Engineer: The target is a DUF4258 domain-containing protein from a Caldilineaceae bacterium.

Target sequence: MKLFLTAHAQTRMRQRKISETDIQWVLVDPDEIEEYNGEAMAMRAGEERLLKVVYELVADDTYKIITAIAQRRRTRRR

Starting nanobody, numbered sequentially: EVQLVESGGGLVQAGGSLRLSCVASGITIDDNPLAWYRQPPGNERDWVATIIDDRTNYADSVKGRFTVSRDNAKNTLYLQMNSLEPEDTATYYCWDFEDDIWGQGTLVTVSS

Backbone model:
């Protein structure tokens, strides 16, 4: 897996304490993917955080990372 | 703390135009990924458009007719809707990717 991190994505990753390894972890086995015409958001929940990665697949196994988001996990909905 | 408030909906004839606004508070929208969604009566919520930095993207059903934009000075997201069709009738919501926050919605009714 190859990642192209934009300067904006790197800034957001630093602010939200999201590592390149976290990005790979989301992308290798996402819980959910939402598609937006040539772009996508992959999501994967860990114990503490829901991670969201917005990307463009630019070639096989090559991802341009547009941004990354960390959200505190909430109590399960009822 | 974080709130999104949509406005600008109303009744409009097919072929008409309408501009929706989403005013944010508790966040600064200039770097946040934001989206417009819509929920037609009796149906599921559908994606309409996204804006991430200067990148915009649209659902095929609205591409060429709708334009998303933002005014960072006013902390406001816009959706310009042109050439409206009855199938565009829905409650329109803005959504913040980072906080998973929805607005209350604004109703758009397009009459034939």

Analyst: All structures and binding changes here come from a model that scores predicted interfaces, and none is measured.

Engineer: The first step is N57T+F97P on the binder. N57 in CDR2 hydrogen-bonds to the backbone of target Y36 and N37. F97 in CDR3 packs against target Y36, M41, V54 and I69, and its backbone bonds to K52. What happens?

Analyst: The pair is predicted to be very harmful, so the starting design remains the incumbent. No reliable pose emerges. Proline removes the aromatic ring and constrains the backbone, while threonine may fall short of asparagine's partners, but either could be responsible.

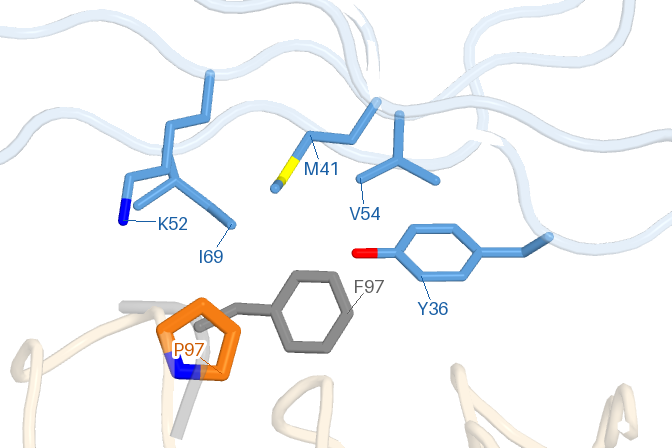
Binder F97P is overlaid on the starting pose near target Y36, M41, K52, V54 and I69, with the old side chain gray, the new one orange and target residues blue. Only one of the repeated predictions is pictured each time, with dashes for its possible hydrogen bonds; only those that persist from model to model count as bonds in the text.

Engineer: What about D53G in CDR2? The aspartate lies against target H8 and hydrogen-bonds to it.

Analyst: The modelled interface improves greatly, making this the incumbent. Glycine only grazes H8. Binder N57 now rests against target E39, while binder D31 loses its packing and salt bridge with target R12. Dropping the side chain may let the loop settle better, outweighing the lost bonds.

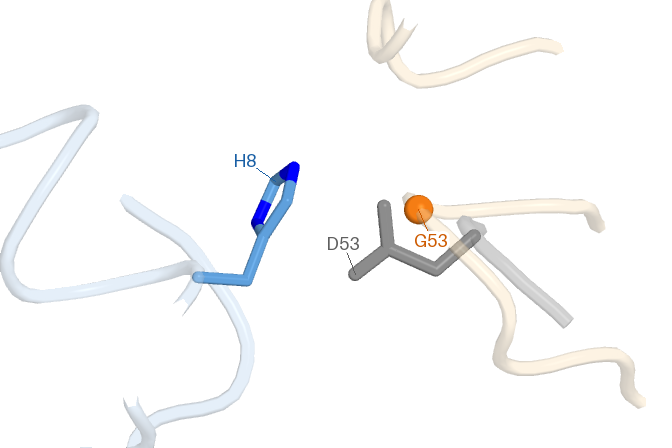
Binder D53G is shown beside target H8.

Engineer: Next is G53T+D100A. The glycine brushes target H8, and D100 in CDR3 forms a salt bridge with target K52.

Analyst: That is far inferior by the score, and the incumbent stands. The model cannot place the binder with confidence. Branched threonine may crowd the loop, and alanine cannot bond to K52 through its side chain, but the effects are not separated.

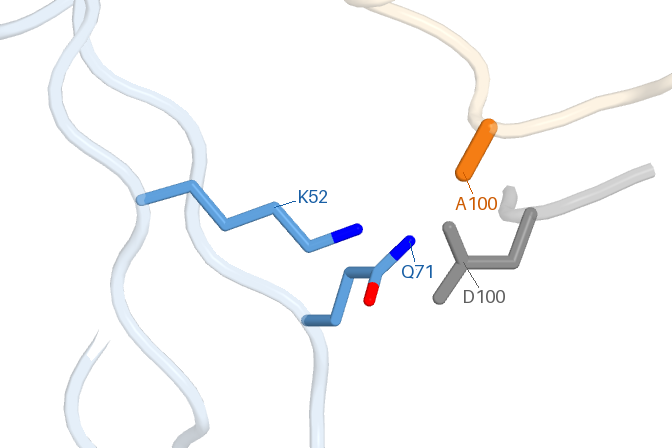
Binder D100A is shown with target K52 and Q71.

Engineer: And P33A+D99T? P33 in CDR1 sits against target I69, while D99 in CDR3 has only a glancing contact with target Q71.

Analyst: This is predicted to be helpful, and both swaps join the incumbent. Alanine scarcely reaches I69, and threonine still just skims Q71. These contacts do not explain the gain, and neither swap can claim it alone.

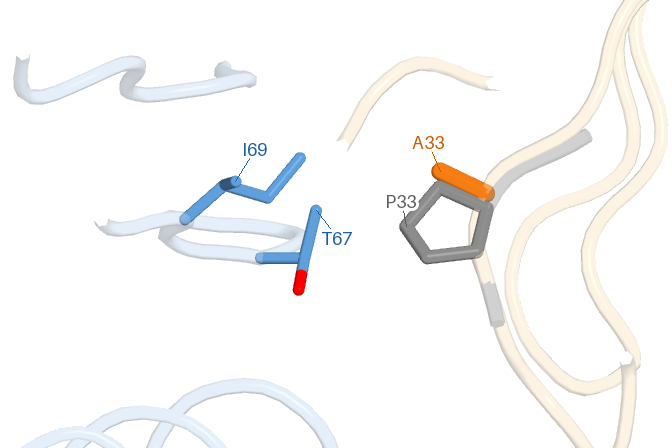
Binder P33A is shown near target T67 and I69.

Engineer: How about D31S+F97R? The backbone of D31 in CDR1 now bonds to target R12, and F97 covers the target patch of Y36, M41, V54 and I69.

Analyst: The modelled interface deteriorates sharply, and both are dropped. Serine bonds to R12, but arginine keeps only Y36 from that patch, and its backbone bond moves from target K52 to Q71. Binder N57 also loses a hydrogen bond to target E39, and binder D100 its bridge to K52. A positive charge probably suits this greasy surface poorly, though D31S may contribute.

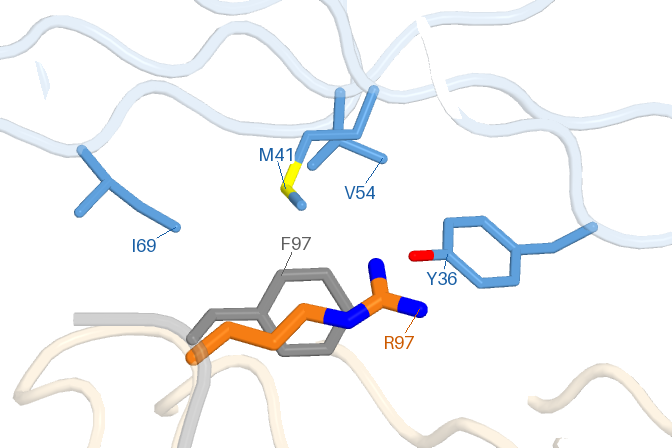
Binder F97R is shown against target Y36, M41, V54 and I69.

Engineer: Consider A33M+N57Y+F97Y. A33 is at the edge of target I69, N57 bonds to the target's Y36 and N37 backbone and to E39, and F97 occupies the same patch.

Analyst: By the score this is much inferior, so the incumbent holds. There is no dependable pose to inspect. All three swaps add bulk, so crowding is plausible, as is disruption of N57's hydrogen bonds. No single swap can be blamed.

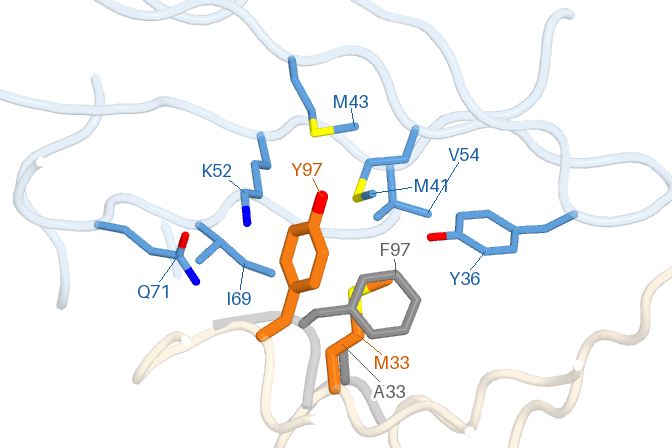
Binder F97Y and A33M are shown among target Y36, M41, M43, K52, V54, I69 and Q71.

Engineer: What does I52N do? This CDR2 isoleucine nestles against target V54, I66 and T67.

Analyst: It is predicted to be very harmful on its own and is discarded. Asparagine retains only I66. It is similar in size but polar, so it likely sheds water without finding bonding partners on this largely nonpolar surface.

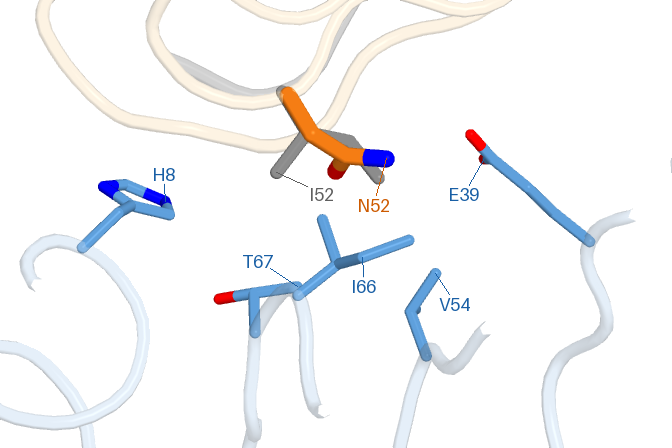
Binder I52N is shown with target H8, E39, V54, I66 and T67.

Engineer: Take F97M alone. The ring touches target Y36, M41, V54 and I69, and the backbone bonds to K52.

Analyst: The swap is predicted to be harmless, with no clear gain, so the incumbent keeps phenylalanine. Methionine preserves Y36, M41 and the K52 bond while giving up V54 and I69. A flexible hydrophobic chain apparently serves about as well as the ring.

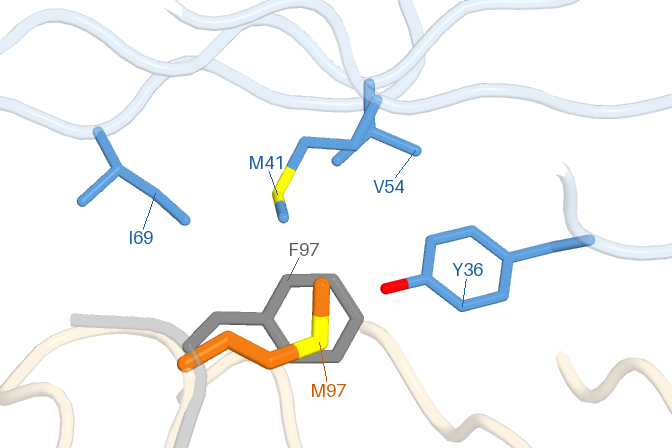
Binder F97M is shown against target Y36, M41, V54 and I69.

Engineer: Now N32H+F97M+D100S. N32 in CDR1 hydrogen-bonds to target R12, F97 has those same contacts, and D100 pairs with target K52.

Analyst: The combination is superior by the score, and all three enter the incumbent. Histidine has no lasting target contact, methionine behaves as before, and serine hydrogen-bonds to both K52 and target Q71. Since F97M alone was neutral, the gain probably involves the other swaps. Serine's two bonds are a plausible source, but nothing isolates them.

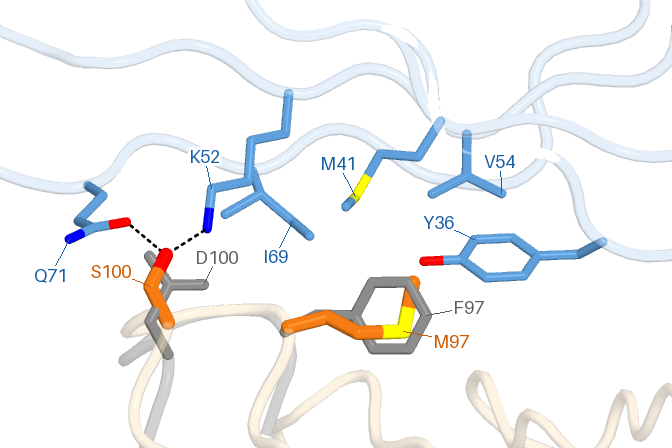
Binder F97M and D100S are shown with target Y36, M41, K52, V54, I69 and Q71.

Engineer: What follows from D31V+N57H? D31's backbone now bonds to target R16, and N57 still links the target's Y36 and N37 backbone with E39.

Analyst: The modelled interface deteriorates severely, leaving the incumbent in place. No trustworthy pose is found. Histidine's ring may not reproduce the amide's bonding geometry. Every replacement of N57 so far accompanies a large loss, though always alongside other swaps.

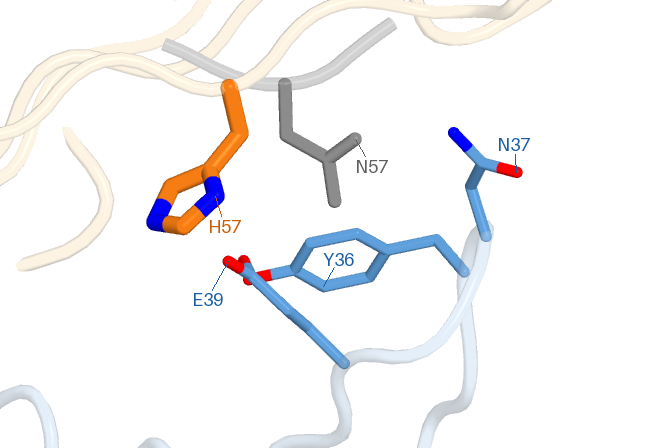
Binder N57H is shown beside target Y36, N37 and E39.

Engineer: And D30E+D54T? D30 in CDR1 hardly meets target R12, and D54 in CDR2 has no persistent target contact.

Analyst: The score is essentially level, so neither is kept. Glutamate still only grazes R12, and threonine finds no partner. Both positions seem peripheral.

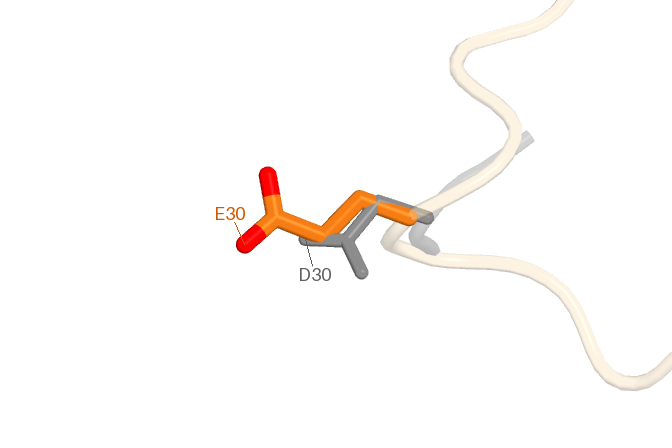
Binder D30E is shown, with no target residue close enough to draw.

Engineer: Suppose we make I29L+D30E+L34M, all in CDR1. I29 and L34 lack stable target contacts, and D30 skims target R12.

Analyst: These are predicted to be harmless, but the incumbent stays. The contact pattern is unchanged, as might be expected of conservative swaps outside the main interface.

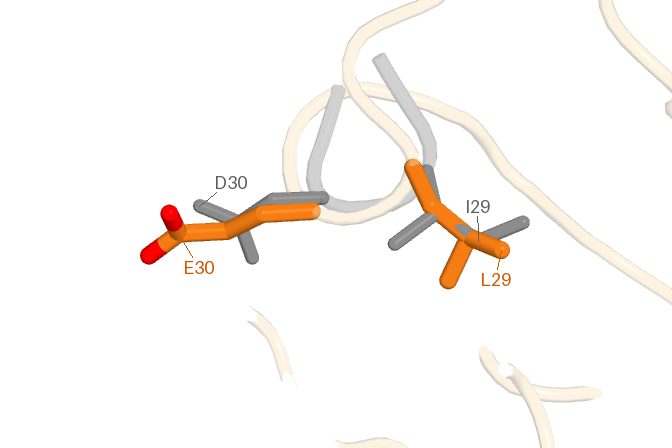
Binder D30E and I29L are shown, with no target residue within drawing range.

Engineer: What about L34M by itself, where the leucine has no regular target partner?

Analyst: The modelled interface neither improves nor deteriorates appreciably, so leucine remains. Methionine finds no partner either. Binder D31 regains its salt bridge with target R12, which suggests that this bridge adds little.

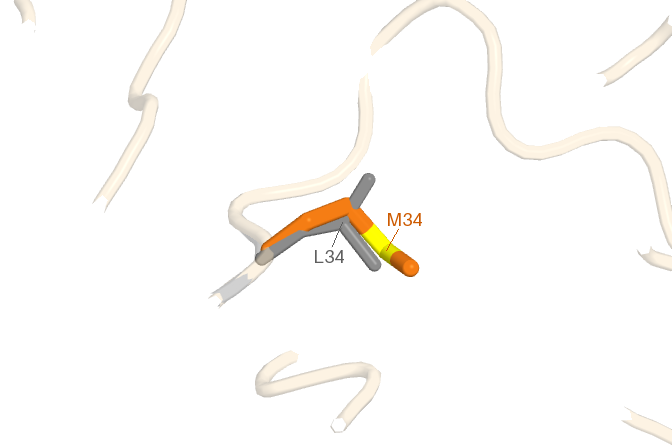
Binder L34M is shown without any nearby target residue.

Engineer: How does I101Y fare? This CDR3 isoleucine makes no sustained contact with the target.

Analyst: It is neither superior nor inferior by the score and is left out. Tyrosine also fails to engage, so its larger surface probably goes unused.

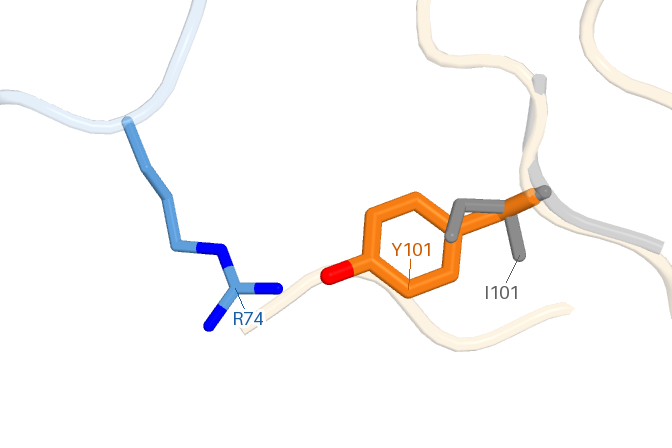
Binder I101Y is shown with target R74.

Engineer: Then T99S+I101R? T99 now bonds through its backbone to target Q71, and I101 has no steady partner.

Analyst: The pair is predicted to be harmless without helping, and the incumbent is unchanged. Serine keeps the bond, which does not need threonine's methyl group, and arginine gains no lasting contact.

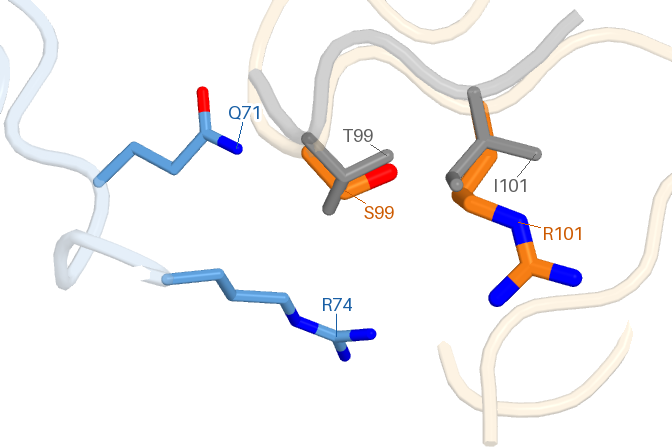
Binder T99S and I101R are shown with target Q71 and R74.

Engineer: And I29L alone, replacing an isoleucine with no consistent target contact?

Analyst: The modelled interface is about as good as before, so the swap is not adopted. Leucine stays out of contact too, which likely explains the indifference.

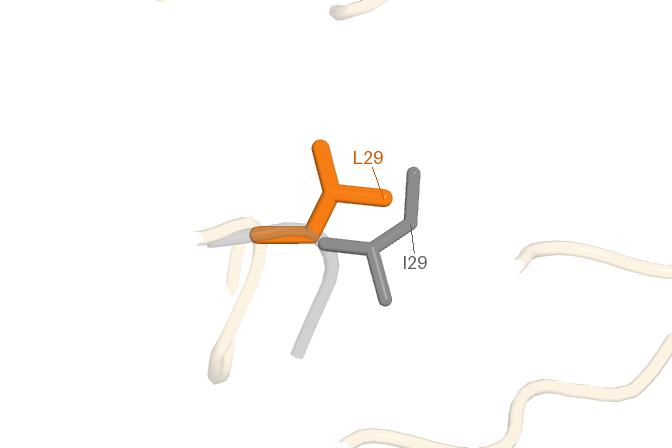
Binder I29L is shown, with no target residue near enough to include.

Engineer: Which design is best overall, and what does this target want?

Analyst: The best carries N32H+P33A+D53G+F97M+D99T+D100S. It is far superior to the start by the score, with a confidently predicted interface.

Final sequence: EVQLVESGGGLVQAGGSLRLSCVASGITIDDHALAWYRQPPGNERDWVATIIGDRTNYADSVKGRFTVSRDNAKNTLYLQMNSLEPEDTATYYCWDMETSIWGQGTLVTVSS

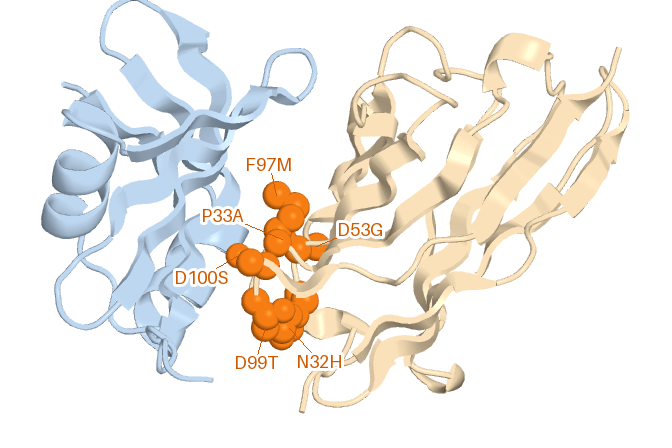
The whole final complex is shown with the target pale blue, the binder pale orange and side chains that differ from the start as orange spheres.

Analyst: The predictions favor hydrophobic cover for the target's strands: binder I52 against target V54, I66 and T67, and methionine or phenylalanine at binder 97 against target Y36 and M41. Binder W47, T50 and W95 add packing around those two residues, though they are never varied.

Around this core, they favor glycine at binder 53 and keeping binder N57's amide for the target's Y36 and N37 backbone and E39. Small polar residues fit binder 99 and 100, near target Q71 and K52. Also present but untested are binder Y37's bond to target Y36, binder Y58 and D60's bonds to target N37, and salt bridges from binder R55 to target E39 and E56 and from binder E98 to target R16.

The clearest thing to avoid is polar asparagine at binder 52. Combined swaps also warn, less directly, against replacing N57, restoring a side chain at 53, or putting proline, arginine or tyrosine at 97. The swaps tried at binder 29, 30, 34, 54 and 101 make little predicted difference.